# Interface mutations in a minibinder against adenylate kinase

The starting design is a 92-residue helical minibinder that rests against adenylate kinase from the Bacteroidota/Chlorobiota group, mainly through its third, fourth and fifth helices. All structures here are computer models, and every verdict on binding is a prediction drawn from them, not a measurement.

Target sequence: MRLVLFGPPGAGKGTQAKRLAEQHGLVHLSTGDLFRAAIKAQTPLGQDADRYIRDGLLVPDSVTNGLVAEKLEEMDYDAFVLDGYPRTIPQAEWLMQHLADHDAPITAVVSLVVPEEDIVTRLSRRRTDSQTGAIYHLDFNPPPEDVPADRLVHRTDDHPDAIRTRLGEYHRETQPLEVFFRERSSFFEVDGTGALDDVQGRVADAIADTRGLSGI

Starting binder: QNPYYLPSNDELIVAIYNSPRAIEIFEKGFEILKNNEDLRYFYPAFEKLYEFLKRTGKPDKEGLRQFLSQIKQIDPDAFDEFVSFLYDLVAQ

The two are predicted to dock like this:
Amino acid sequence: MRLVLFGPPGAGKGTQAKRLAEQHGLVHLSTGDLFRAAIKAQTPLGQDADRYIRDGLLVPDSVTNGLVAEKLEEMDYDAFVLDGYPRTIPQAEWLMQHLADHDAPITAVVSLVVPEEDIVTRLSRRRTDSQTGAIYHLDFNPPPEDVPADRLVHRTDDHPDAIRTRLGEYHRETQPLEVFFRERSSFFEVDGTGALDDVQGRVADAIADTRGLSGI
Amino acid sequence: QNPYYLPSNDELIVAIYNSPRAIEIFEKGFEILKNNEDLRYFYPAFEKLYEFLKRTGKPDKEGLRQFLSQIKQIDPDAFDEFVSFLYDLVAQ
Repeated sequence: MRLVLFGPPGAGKGTQAKRLAEQHGLVHLSTGDLFRAAIKAQTPLGQDADRYIRDGLLVPDSVTNGLVAEKLEEMDYDAFVLDGYPRTIPQAEWLMQHLADHDAPITAVVSLVVPEEDIVTRLSRRRTDSQTGAIYHLDFNPPPEDVPADRLVHRTDDHPDAIRTRLGEYHRETQPLEVFFRERSSFFEVDGTGALDDVQGRVADAIADTRGLSGI
Repeated sequence: QNPYYLPSNDELIVAIYNSPRAIEIFEKGFEILKNNEDLRYFYPAFEKLYEFLKRTGKPDKEGLRQFLSQIKQIDPDAFDEFVSFLYDLVAQ
């Protein structure tokens, strides 16, 4: 099973990716983790990435794609979910060709769809402890009694208009990638609303259709 | 004006550039990068921007734009967190 996961900010994409990885024996691959691991290990690509980063330069796609390739090779192109990559059309083109060359095609691309109002509603009740950075939800994960109310902040980017701005940027940036994958892969829009297990069930059902019904 | 509007990167950069508290904003941004193990590898590039500000009295707008673009490219979650932090500082 080889997945790419898209989802807007506030949709719980990272949590869903980790849950998918745990339930299906997948490796969760995030670009941030790939960069940090390679830099810590001082691999040749990690040294190149570190040099670009220290110099304040954008990292070339050849370095980013190379880090992904090294990790995929290490795991023999087995069972993964990509989170936060690809982020550009050149990266997506490279990924599709690279996986095809290794007989390891993408199983599915999953785009979590969450209505703007559901994201706004969820984040309207989120609070952050300004001292510790701990995140609470007033309904589902309330702060402990020993956290004073004046320490709990509703971050500026959790307010409705800030959320709408971020969602607008996400959609503008992600739309070309969704068009690319819709034309070239088993692409699923999955309702990302509701309980975590319900979303996971809908993702699992979408993926099962590609494995059971393809007949090709 | 909506106090909860989250500006684009360009709008945030202009707000920092025009801020009378630009040095304070950079110092607090530097503390966040230095003290977070996941963000620490970005701090050498930000330190150069801070040194430029201290030397010239004005932020390097193009350098800051490139720095923010770099974080977004590498770690979008870290980018969202850092930009939110900078915006809250500017809005104070």

On helix 4, the binder's I74 sits among the target's F35, I53 and V59, while its backbone hydrogen-bonds to target T31 and G32. Nearby, binder Q70 and Q73 hydrogen-bond to the target's main chain. Helix 3 brings binder Y41 and F42 against target I53. Salt bridges surround this hydrophobic patch, including binder D38 and D75 with target R36, and binder D80 with target R166.

Each mutant is compared with the parent sequence, meaning the best design up to that point.

## D80G+D88E

With D80G+D88E, both on helix 5, the modelled interface is essentially unchanged. Glycine gives up the salt bridge to target R166, while E88 keeps the hydrogen bond to target T156 and also reaches its backbone. Either the bridge matters little or the changes offset each other. Neither is kept.

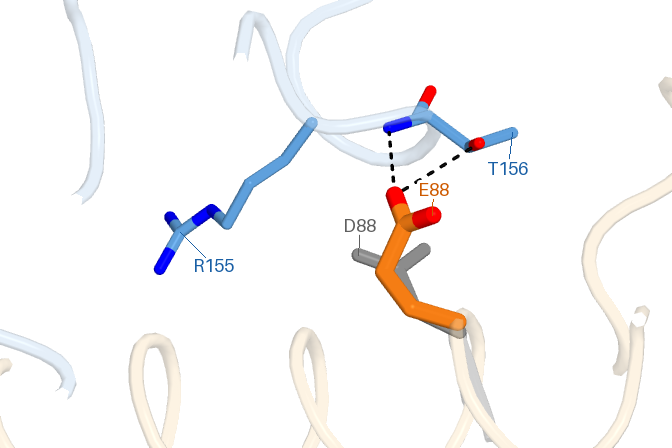
D88E beside target R155 and T156, with the old side chain gray, the new one orange and target residues blue. Throughout, dashed lines are the polar contacts of just the one model drawn; the text counts only contacts that most of the models share.

## I74V+D75R

The modelled interface deteriorates with I74V+D75R. The smaller valine still meets target F35 and I53, but loses V59 and the backbone hydrogen bonds to T31 and G32. In the following loop, binder R75 replaces a salt bridge to target R36 with a like-charge pairing. Either mutation could be responsible, and the parent sequence stays.

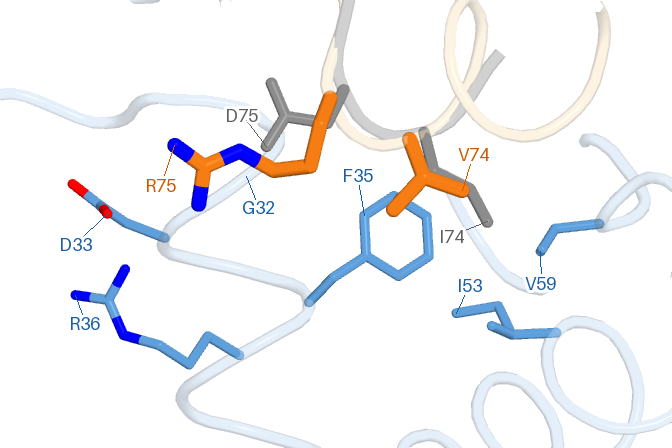
I74V+D75R with target G32, F35, R36, I53 and V59.

## I74N

I74N makes the modelled interface deteriorate. Asparagine touches target F35 and V59 and hydrogen-bonds to the V59 backbone, but the links to T31, G32 and I53 disappear. A polar amide is probably a poor substitute for a hydrocarbon in this patch, and isoleucine remains.

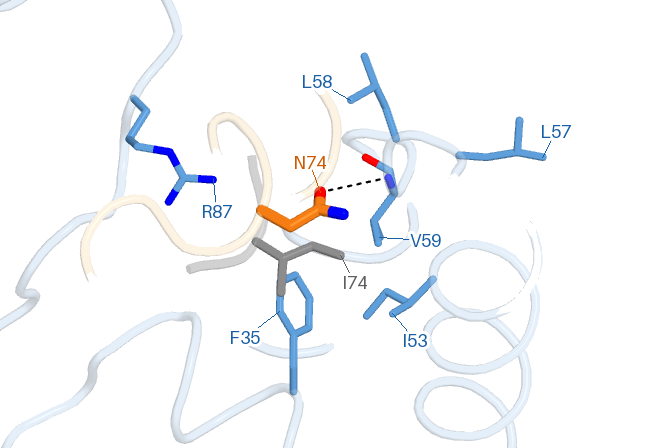
I74N among target F35, I53, L57, L58 and V59.

## S84T

S84T, on helix 5, leaves the modelled interface about where it was. Threonine retains the hydroxyl and the hydrogen bond to target D157. Added contact with target R155 brings no clear benefit, so the mutation is not carried forward.

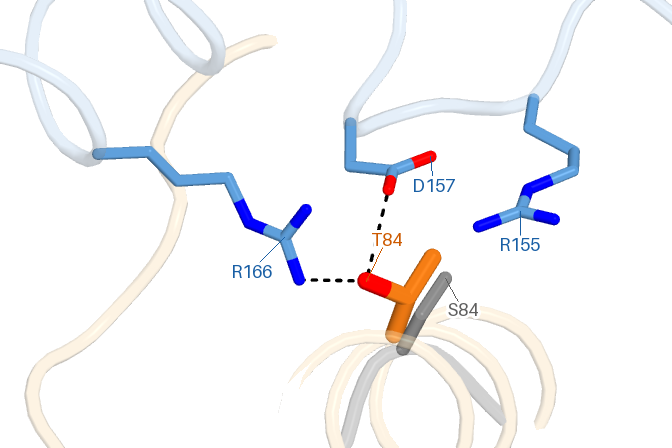
S84T near target R155, D157 and R166.

## Q73W+P76E

Under Q73W+P76E, the modelled interface deteriorates sharply. In the parent sequence, Q73 lies against target L58 and V59 and hydrogen-bonds to the V59 backbone, while binder P76 starts helix 5 against target R87. The mutant cannot be placed reliably, so its contacts are unknown. Tryptophan may be too bulky, or losing proline may alter the start of the helix. Both are dropped.

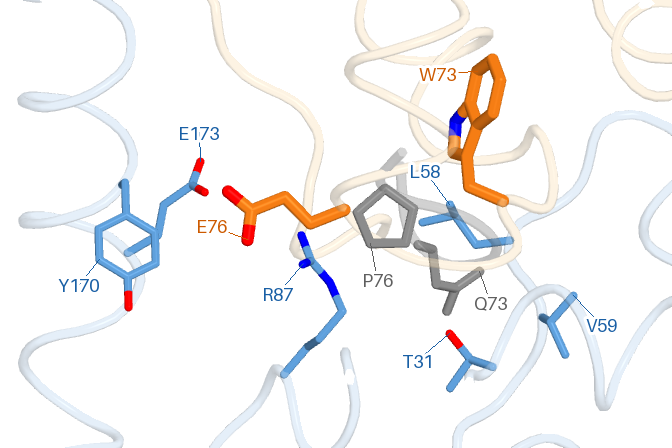
Q73W+P76E laid onto the parent's pose, with target L58, V59, R87 and E173.

## Y41W+I74L

The modelled interface deteriorates when Y41W+I74L is introduced. On helix 3, tryptophan keeps the tyrosine's contacts with target R36 and I39 but trades I53 for F35. Leucine preserves the contacts of binder I74, backbone bonds included. These modest differences do not clearly explain the result, and the pair is set aside.

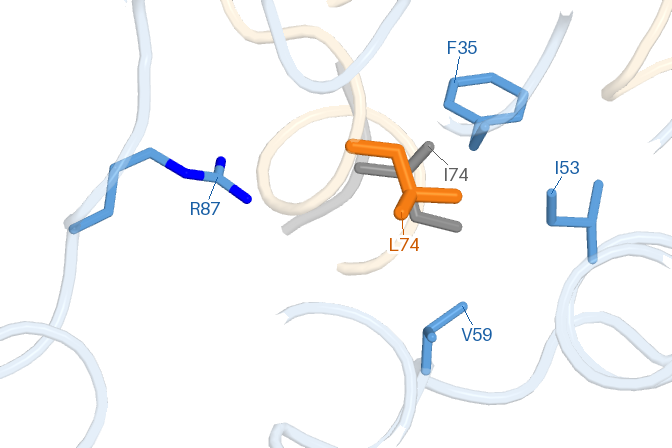
I74L with target F35, I53, V59 and R87.

## I74M+P76W

I74M+P76W also causes the modelled interface to deteriorate. Methionine lies against target F35 and R36, giving up I53, V59 and the bonds to T31 and G32. Binder W76 keeps target R87 and extends to Y170 and E173. That extra reach may not repay the disruption at position 74, although the effects cannot be separated. Neither is retained.

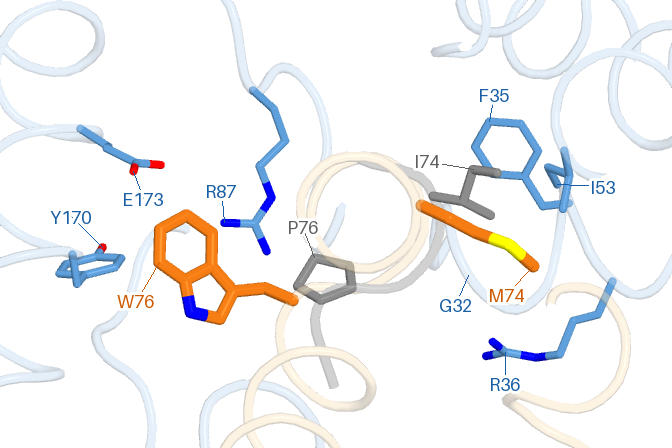
I74M+P76W with target F35, R36, I53, R87, Y170 and E173.

## S69I+I74L

With S69I+I74L on helix 4, the modelled interface deteriorates. Binder I69 settles against target L58, which serine only grazes, but binder Q73 loses its packing against target L58 and V59. Leucine holds the hydrophobic contacts of position 74 without the backbone bond to target G32. I74L is common to this mutant and Y41W+I74L, suggesting that isoleucine's shape matters, but it is never tested alone. The parent sequence stands.

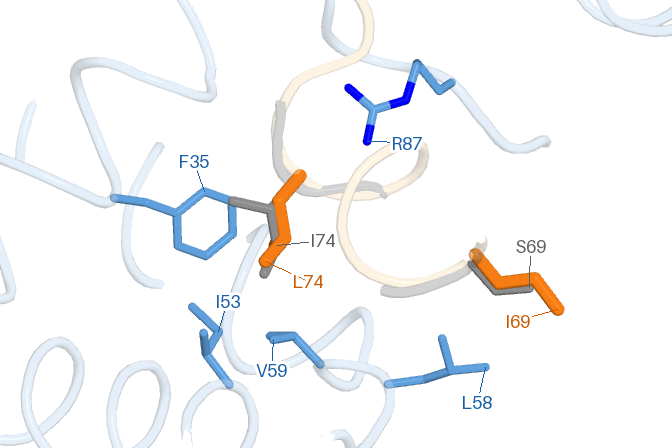
S69I+I74L beside target F35, I53, L58 and V59.

## S69T

S69T makes no appreciable difference to the modelled interface. Threonine gains contact with target L58 as binder Q73 loses it, which looks like an even exchange. Serine stays.

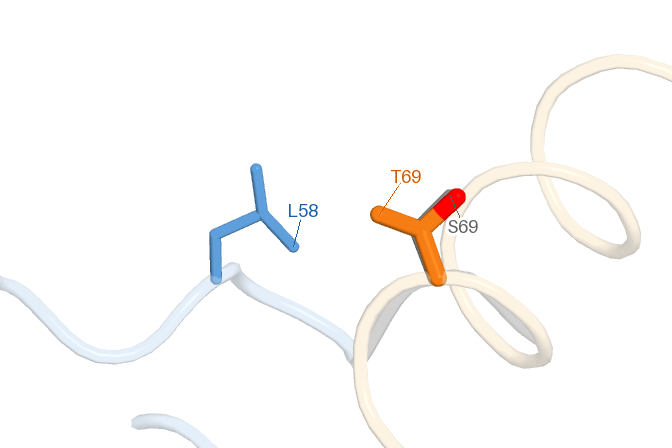
S69T next to target L58.

## Q70L

Q70L improves the modelled interface greatly. On helix 4, glutamine hydrogen-bonds to the backbone of target Y52, I53 and L57. Leucine forfeits those bonds, keeps contact with target I53 and G56, and adds L58. The backbone of binder Q73 also gains a hydrogen bond to target R87.

A likely reason is that glutamine's bonds hardly repay the cost of stripping water from its amide, whereas leucine covers hydrophobic surface without that penalty. This mutant becomes the parent sequence.

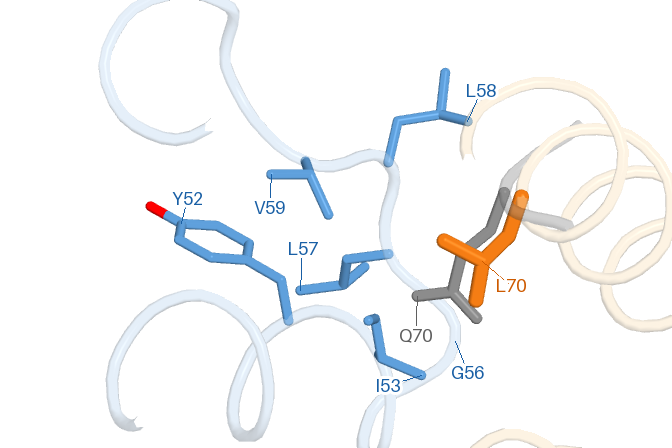
Q70L among target Y52, I53, G56, L57 and L58.

## F30L+Y41I

The modelled interface improves with F30L+Y41I. Binder I41 touches target R36, I39 and I53, just as tyrosine does, and position 30 on helix 2 has no lasting target contact with either side chain. The contacts therefore do not explain the gain. A compact aliphatic residue may fit better at 41, or L30 may adjust the binder's own packing. Both join the parent sequence.

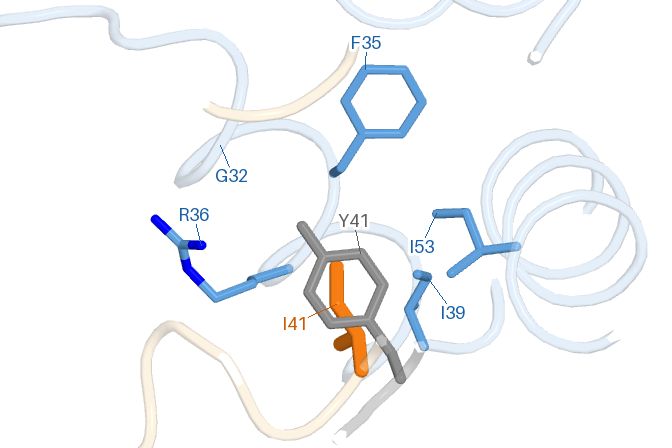
Y41I with target F35, R36, I39 and I53.

## Y4F+L6F

After Y4F+L6F, in the binder's N-terminal loop, the modelled interface holds level. Y4 has no persistent contact in the current parent, and F4 only brushes target A162. Binder F6 keeps target R166 while exchanging T165 for P9. Neither mutation is adopted.

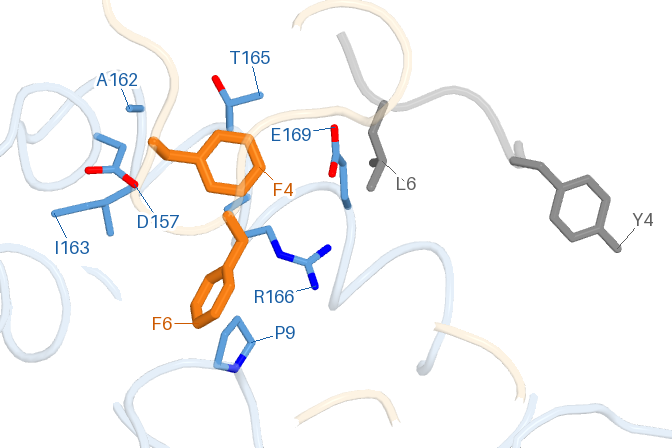
Y4F+L6F with the old binder laid onto the new pose, near target P9, A162, T165 and R166.

## P44D

P44D leaves the modelled interface much the same. On helix 3, aspartate rests against target R54 as proline does, forming no salt bridge despite the opposite charges. Proline is retained.

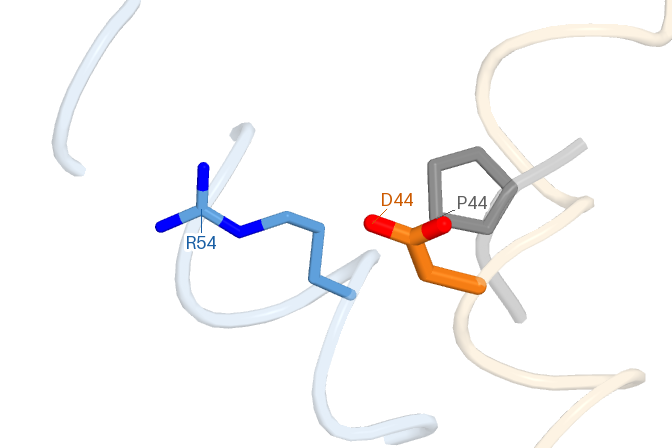
P44D beside target R54.

## S84D+Y87M

With S84D+Y87M on helix 5, the modelled interface improves. In the current parent, S84 hydrogen-bonds to target R155, whereas aspartate forms salt bridges with target R126, R155 and R166. Binder M87 gives up the tyrosine's contacts with target T156 and D157. Placing a carboxylate among arginines is the more plausible source of the gain, though neither mutation is tested alone. Both are carried forward.

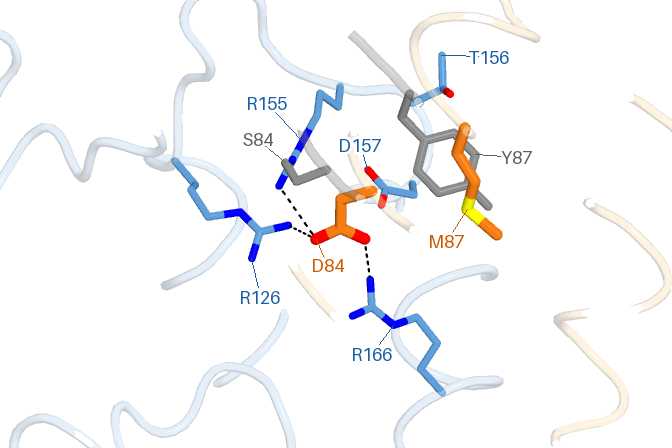
S84D+Y87M with target R126, R155, T156, D157 and R166.

## E37D

The modelled interface is effectively unchanged by E37D. This loop residue only skims target R36 with either acidic side chain, so its length seems to matter little. Glutamate stays.

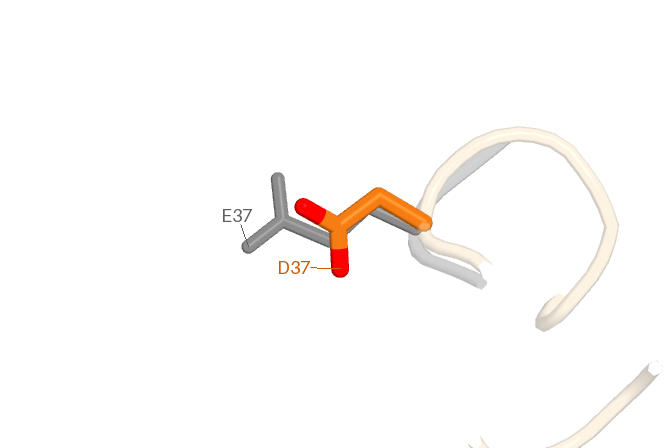
E37D, with no target residue close enough to be drawn.

## The final design and what this target wants

The best design carries F30L+Y41I+Q70L+S84D+Y87M. Its modelled interface is greatly improved over the start and is predicted with confidence.

Final binder: QNPYYLPSNDELIVAIYNSPRAIEIFEKGLEILKNNEDLRIFYPAFEKLYEFLKRTGKPDKEGLRQFLSLIKQIDPDAFDEFVDFLMDLVAQ

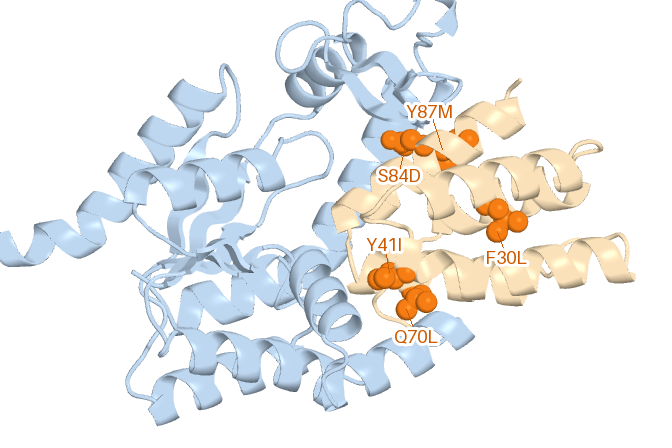
The whole final complex, with the target pale blue, the binder pale orange and side chains that differ from the start as orange spheres.

The predictions favor aliphatic side chains over the target's F35, I39, I53, L58 and V59. Leucine at binder position 70 has the clearest support, alongside isoleucine at 74. Isoleucine at 41 is favored in combination with L30. Binder Q73 and P76 look worth preserving, although they are only ever changed together.

Around that patch, the models favor acidic residues facing the target's arginines: binder D84 (introduced with M87) toward R126, R155 and R166, and binder D75 toward R36.

They argue against a polar residue at 74, and every mutant that replaces this isoleucine fares worse. Paired mutations also cast suspicion on a positive charge at 75 and on tryptophan at 41, 73 or 76. The substitutions tried at binder positions 4, 6, 37, 44 and 69 offer no predicted advantage.